Q: What chemical problem does this site on menaquinone-dependent protoporphyrinogen oxidase from Seleniivibrio pose?

A: It mixes aromatic and aliphatic side chains with lysines and arginines, spread over loops, strands and helices. A binder has to cover the oily surfaces while accommodating the charges beside them. All structures and outcomes here are computed, and none has experimental support.

Q: The target sequence is: MKVITIYASKYGSTKTVAEWITERFALEGFKAECADVETNPMCFGCDLILLGSGIYSHKFLPSIEQYIAENINLLMTKKTALFGVAMRTETFFRKGNAYGGAIMLERYGAMLGQKCIAGKILGGEMVFSRLSEGDVHRLEKFYHSIALSEAEKAQRMSPRTMMDKKQCWDFAEEILGALG

The starting 75-residue minibinder is: MTKKELREFAEDFLEFFVEQVESSAIGEFDIADIVKLYAEKNGKEEDLKKYFGVEDIEDAVKNFIKYLTKVVKER

Backbone model:
């Protein structure tokens, strides 16, 4: 069987997650590929297609949204799975409404239809040394504008990781079970 | 929507917005998209348009963002 994991990554964490997932399929004996969506990868010959992105403003990056829309007729005919990469993986509730977590994938799953067999939000990382100077400046201005204490600001700007290779392999294993 | 209700919604949104920044992969975010999402899920889109006297939700969102700046300064 042939699998391709197509990802959109701004700062590298989603690429690493995609690579860990691809590695697990390769260990299972798949012909496994991992491709940046910006290379416009061909998925016609694949038996399984994974589509993943870092989460920005509750959404996938525009590049992967465009790839899905442009290839939707083919993707609907294939088994697919979705992943998002974010600093919070769980759905939370606020005033009776659900936010975050796997619900962020629902729009993409609805587009793909019944052959979309899994979806998960996996842990990302925050590493400020990888961010552009512009992104750091916007974040600092935002924290200042909402009057966070210097301690609260420092905590939110500290390097931290939710990345977990086992979590990524467990997701691949969930997909393997669903194929069966 | 009253002036008091607008203030309450703005303070509620500010807590939510901090959570959105922290739950995303770090990078660019569009505050207008997040305002629109939150207003829609809480049934406040029409209330905001009426309060700011505009027909277009995008104009209501612009005005609400300006209002948020005032709320933050008053805290």
């Amino acid at each position: 069987m042939k699998v391709i994991t197509i990802y959109a990554s701004k700062y590298g964490s989603t690429k690493t997650v995609a690579e860990w997932i691809t590695e697990r399929f390769a260990l299972e004996g798949f012909k496994a590929e991992c491709a940046d969506v910006e290379t416009n990868p061909m998925c016609f010959g694949c038996d399984l297609i994974l589509l993943g992105s870092g989460i920005y403003s509750h959404k996938f990056l525009p590049s992967i949204e465009q790839y899905i829309a442009e290839n939707i007729n083919l993707l609907m005919t294939k088994k697919t799975a979705l992943f998002g990469v974010a600093m919070r993986t769980e759905t939370f509730f606020r005033k009776g409404n659900a936010y975050g977590g796997a619900i962020m994938l629902e729009r993409y799953g609805a587009m793909l239809g019944q052959k979309c067999i899994a979806g998960k939000i996996l842990g990302g990382e925050m590493v400020f040394s990888r961010l552009s100077e512009g992104d750091v400046h916007r974040l600092e201005k935002f924290y200042h504008s909402i009057a966070l204490s210097e301690a609260e600001k420092a905590q939110r700007m500290s390097p931290r990781t939710m990345m977990d290779k086992k979590q990524c392999w467990d997701f691949a294993e969930e997909i393997l079970g669903a194929l069966g | 929507m009253t002036k008091k209700e607008l203030r309450e919604f703005a303070e509620d949104f500010l807590e939510f917005f901090v959570e959105q920044v922290e739950s995303s992969a770090i990078g660019e975010f569009d505050i207008a998209d997040i305002v629109k999402l939150y207003a829609e899920k809480n049934g406040k889109e029409e209330d905001l348009k009426k309060y700011f006297g505009v027909e277009d939700i995008e104009d209501a969102v612009k005005n609400f963002i300006k209002y948020l700046t005032k709320v933050v300064k008053e805290r």

How do they meet?

A: The binder's first helix lies against target F92, R94, Y99 and F142. The following loop runs past target I55 and Y56, and the second helix reaches target H58, K59 and N97. This design is the initial running best.

Q: Would E22P, in the binder's first helix, tighten or loosen the grip on the target?

A: Neither, according to the prediction, so the running best stands. Glutamate forms a salt bridge with target R156, whereas proline only grazes target Y143. That bridge seems dispensable in the starting design.

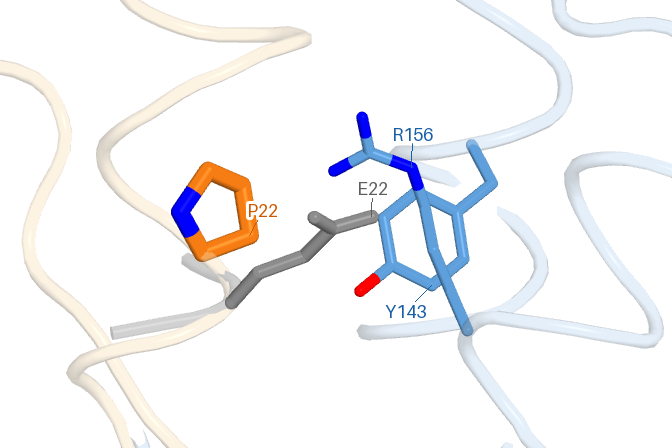
E22P beside target Y143 and R156, with the old side chain gray, the new one orange and target residues blue. Here and below, any dashes link polar atoms that lie close in one sampled model; the description keeps to bonds found in a majority of the models.

Q: What's the binding outcome of E15Q, in the same helix?

A: No meaningful shift is predicted, and the swap is not kept. The salt bridge to target R94 becomes simple packing. Binder D12 also pairs with that arginine, which may make a second acid unnecessary.

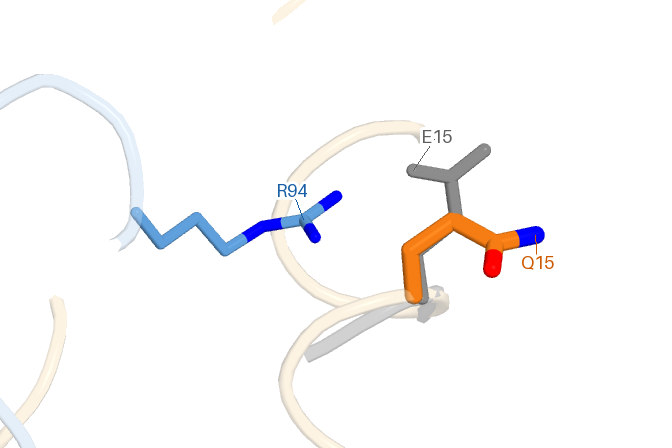
E15Q with target R94.

Q: Does binding rise after S23Y, at the start of the binder's loop?

A: Yes, it is predicted to rise, and this becomes the running best. Serine only rests against target R88. Tyrosine hydrogen-bonds to R88 and the backbone of target E90, and packs against target H58, R88, F92, G100 and M104. The ring probably fills empty space while its hydroxyl finds polar partners. Nearby, binder E19 pairs with target R88, and binder E22 switches from target R156 to R160.

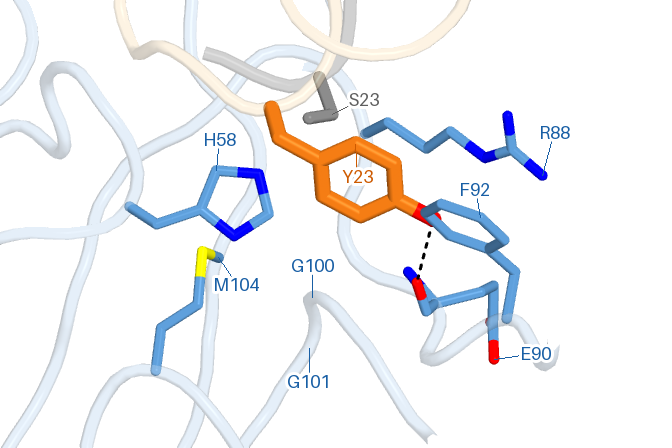
S23Y among target H58, R88, E90, F92, G100 and M104.

Q: Would F16W and F17I in the first helix, with L37T in the second, tighten or loosen the grip?

A: Loosen it greatly, in the prediction, so all are discarded. Beforehand, binder F16 sits against target F92, R94 and Y99, binder F17 against target F142, and binder L37 against target H58. Afterwards, the binder cannot be placed reliably. Several hydrophobic contacts change together, so no single swap can be blamed.

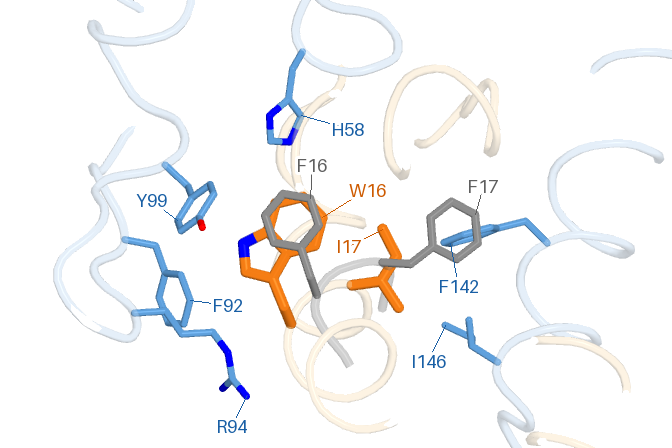
F16W and F17I near target H58, F92, R94, Y99 and F142.

Q: What's the outcome of F16K alone?

A: A large reduction in predicted binding, again without a trustworthy placement, and the running best stays. Lysine removes the ring lying among target F92, R94 and Y99 and brings a positive charge toward the arginine. Both effects plausibly hurt.

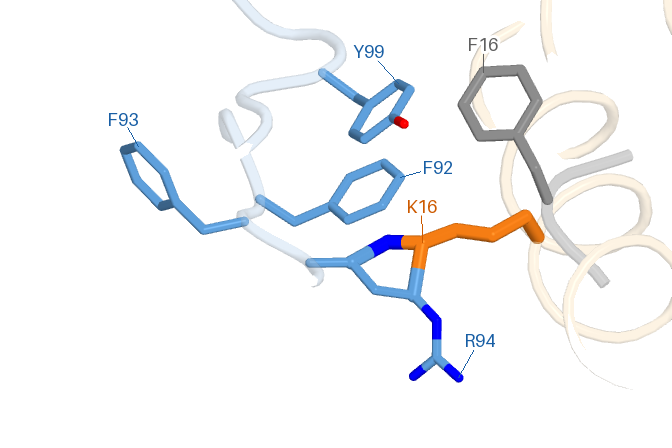
F16K beside target F92, R94 and Y99.

Q: Does binding rise after I26N, in the binder's loop?

A: Yes, the computed binding rises, and the swap joins the running best. Isoleucine touches target Y11 and L131; asparagine keeps these and adds target Y56. Binder A25 also gains packing with target V85, and binder E28 a hydrogen bond to target Y11. An unbranched beta carbon may let the loop settle better, though that is an inference.

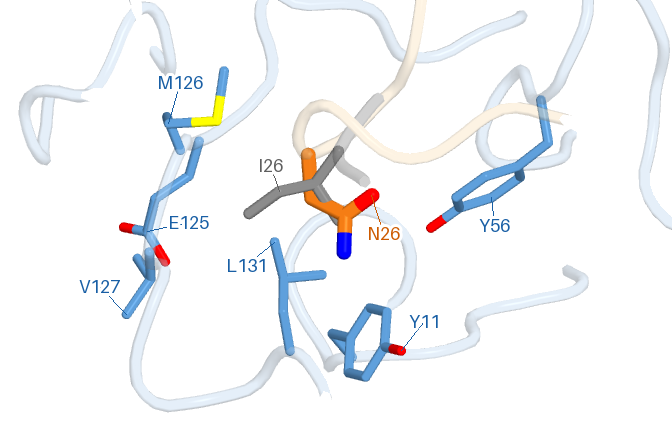
I26N with target Y11, Y56 and L131.

Q: Would Q20M in the first helix, with S24T and E28D in the loop, tighten or loosen the grip?

A: Tighten it, by prediction, and all three are carried forward. Methionine trades glutamine's hydrogen bond to target H58 for packing against H58 and target F92. Threonine retains the backbone hydrogen bond to target M87 and adds contact with target Y56.

The shorter aspartate preserves the salt bridge to target K10, the hydrogen bond to target Y11 and the contact with Y56. It adds packing with Y11 and target L131, and no longer sits close to the like-charged target D135. Each is a plausible gain, but this trial cannot separate them.

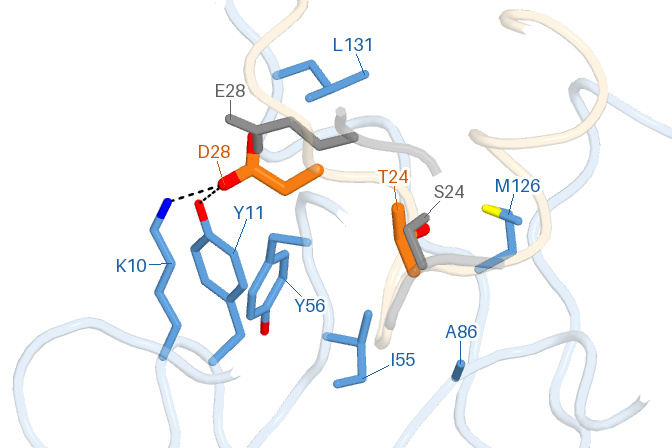
E28D and S24T among target K10, Y11, Y56 and L131.

Q: What's the binding outcome of A25P, in that loop?

A: A predicted reduction, so alanine stays. It nestles against target G54, Y56 and V85 and forms backbone hydrogen bonds with target I55 and E125. Proline touches target Y56 and A86 but loses those bonds. Its missing amide hydrogen and rigid ring probably spoil the backbone pairing.

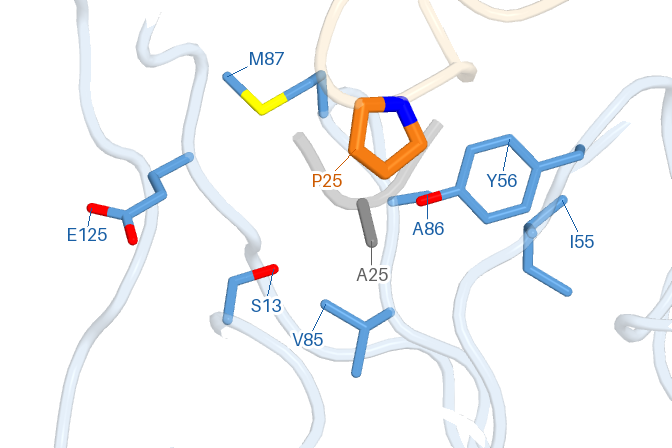
A25P near target I55, Y56, V85, A86 and E125.

Q: Does binding rise after I34V, in the second helix?

A: No, it is expected to stay flat, and the swap is dropped. Isoleucine now only brushes target Y56 and S57. Valine rests on S57, and binder D30 regains a hydrogen bond to that serine, with no evident benefit.

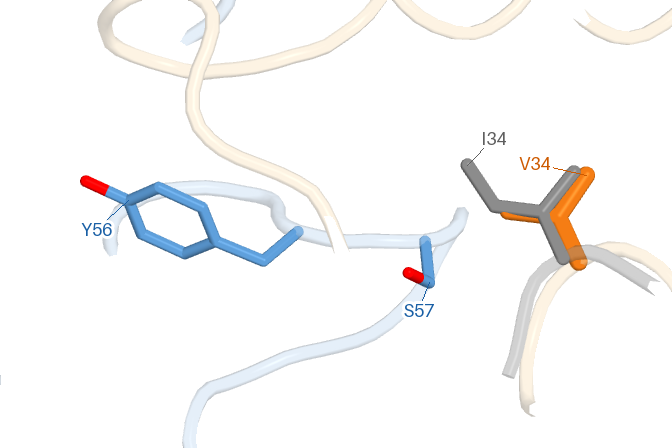
I34V beside target Y56 and S57.

Q: Would M20Q, restoring the original residue, tighten or loosen the grip?

A: Loosen it, in the model, so methionine remains. Glutamine recovers its hydrogen bond to target H58 but gives up the packing against H58 and target F92. Binder Y23 also loses its bond to the target E90 backbone. This isolates one of the earlier grouped swaps and suggests that nonpolar coverage is worth more here than a hydrogen bond.

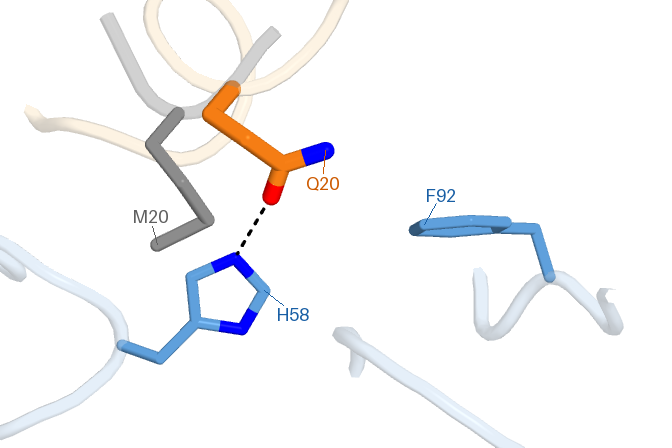
M20Q with target H58 and F92.

Q: What's the outcome of Y23S, T24N and N26E together in the loop?

A: Predicted binding is reduced, and none is kept. Serine touches target M104 but gives up tyrosine's contacts with target R88, E90, F92 and G100. Asparagine keeps the backbone bond to target M87, exchanging packing on target Y56 for a hydrogen bond to the target S57 backbone. Glutamate stays against target Y11 and adds hydrogen bonds to target S13 and Y56. Losing tyrosine is a likely contributor, given its earlier benefit, but the other swaps may matter too.

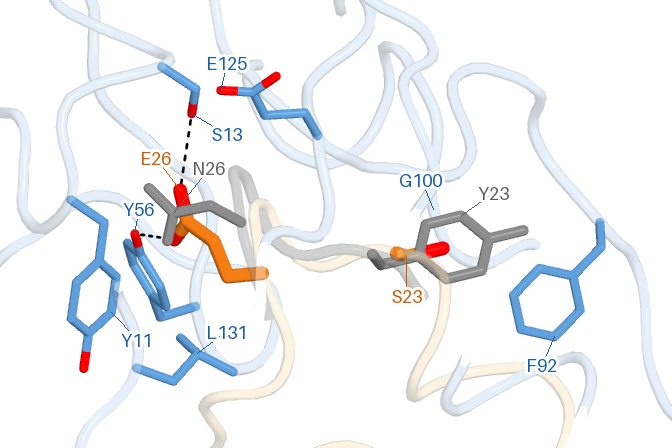
N26E and Y23S among target Y11, S13, Y56, F92 and G100.

Q: Does binding rise after E22Y, at the end of the first helix?

A: No, it is predicted to fall sharply, and glutamate stays. Tyrosine preserves the backbone bond and packing with target R88 and reaches target R156, but the salt bridge to target R160 disappears. Binder L14 and V18 also lose contacts with target F142, Y143 and I146. Since proline was tolerated here in the starting design, either the bulky ring displaces the helix or the acid matters more now that it pairs with R160.

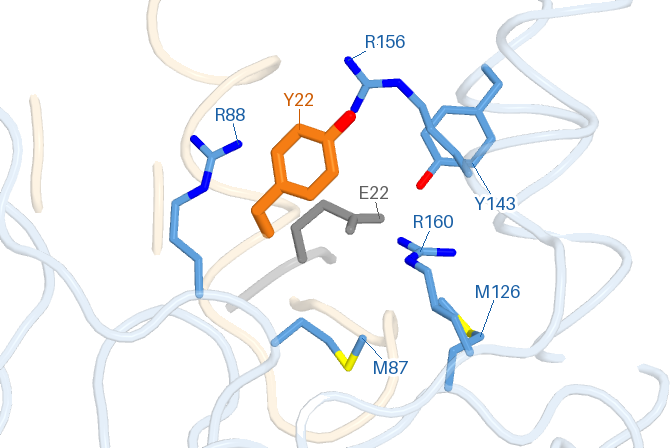
E22Y near target R88, Y143, R156 and R160.

Q: Would V21P in the first helix, D28R in the loop and R75N at the binder's C-terminus tighten or loosen the grip?

A: They are predicted to loosen it, leaving the running best unchanged. Proline keeps valine's contact with target L139 and adds target F142 and Y143, though it may strain the helix. Arginine at 28 pairs with target D135, but replaces the bridge to target K10 with like charges near K10 and target R138. Asparagine at 75 loses the hydrogen bond and packing with target S145. Any of these could contribute.

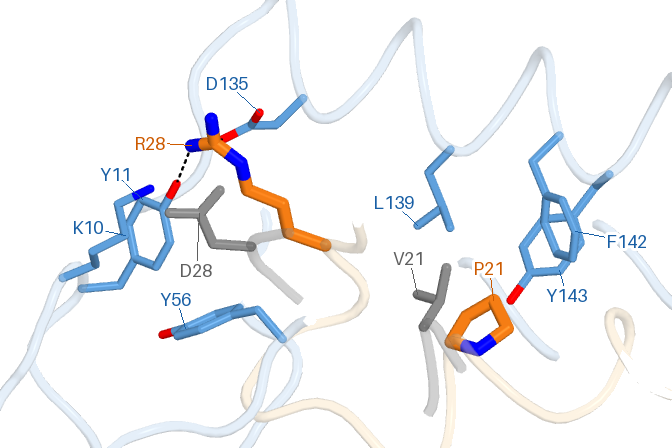
D28R and V21P among target K10, Y11, D135, L139, F142 and Y143.

Q: What's the binding outcome of F17W, in the first helix?

A: A reduction in modelled binding, so phenylalanine stays. Both rings lie against target F142. With tryptophan, however, binder L14 loses F142, binder V18 loses target Y143, and binder E19 loses its bridge to target R156. Despite some new contacts, the larger ring seems to nudge the helix into a poorer fit.

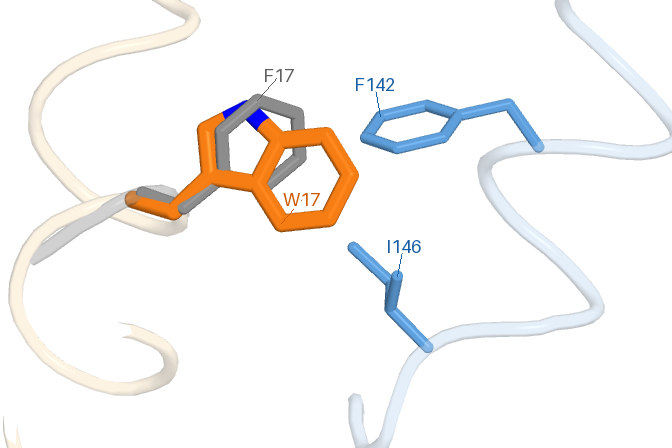
F17W beside target F142 and I146, with the old binder laid onto the new pose.

Q: Does binding rise after V21T, one turn further along?

A: No, the predicted binding falls, and the swap is set aside. Valine packs against target L139. Threonine instead touches target Y143 and hydrogen-bonds to target R156, while binder V18 loses target Y143 and I146. The hydroxyl may draw this position away from its hydrophobic partner.

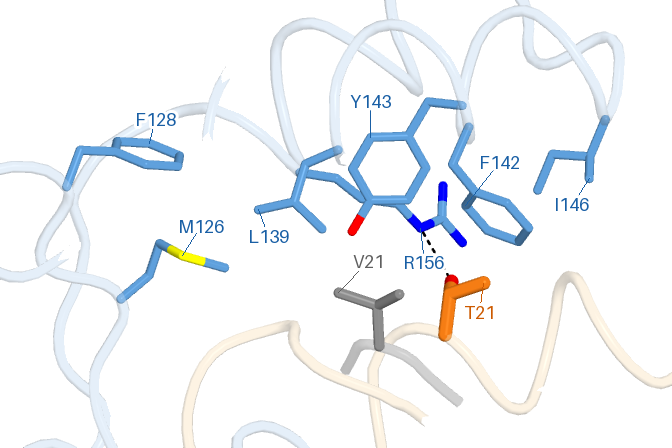
V21T near target L139, Y143, I146 and R156.

Q: Would F16L, in the same helix, tighten or loosen the grip?

A: Loosen it greatly, as computed, so it is not adopted. Leucine touches the same target F92, R94 and Y99, although binder D12 loses its backbone bond to R94 and packing shifts along the helix. The unchanged neighbors do not explain so large a drop. Together with the lysine result, it suggests that this spot needs phenylalanine's flat aromatic face.

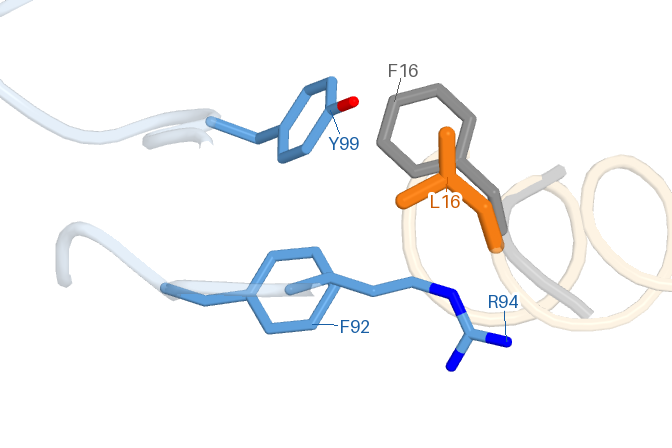
F16L with target F92, R94 and Y99, with the old binder laid onto the new pose.

Q: Which design is best overall?

A: The one carrying Q20M, S23Y, S24T, I26N and E28D. Its interface is confidently modelled, and its predicted binding is far better than that of the start.

Its sequence is: MTKKELREFAEDFLEFFVEMVEYTANGDFDIADIVKLYAEKNGKEEDLKKYFGVEDIEDAVKNFIKYLTKVVKER

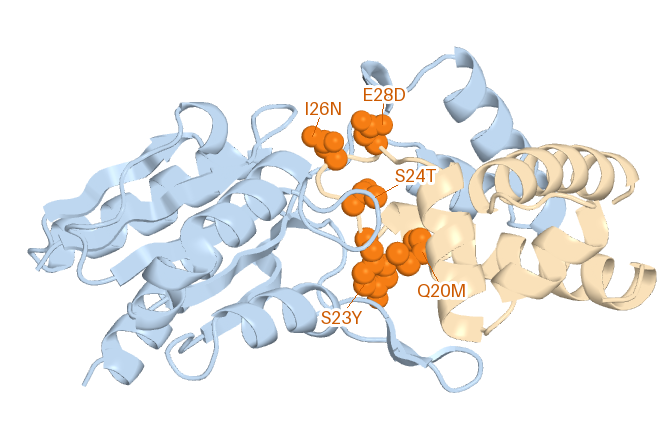
The whole final complex, with the target pale blue, the binder pale orange and side chains that differ from the start as orange spheres.

Q: What does this target want from a binder?

A: The predictions favor binder F16, M20 and Y23 gathered around target F92, with the tyrosine also hydrogen-bonding to the target backbone. They favor binder F17 and V21 against target F142 and L139, supported by binder L14 and V18.

In the loop, they favor alanine at 25 for backbone pairing and asparagine at 26. Binder T24 against target Y56 and D28 facing target K10 belong to the best design, though neither is tested alone. Glutamate at 22, paired with target R160, is worth keeping, while binder positions 15 and 34 tolerate conservative swaps.

The predictions argue against replacing the ring at 16 with leucine or lysine, putting larger rings at 17 or 22, using polar side chains at 20 or 21, and placing proline at 25.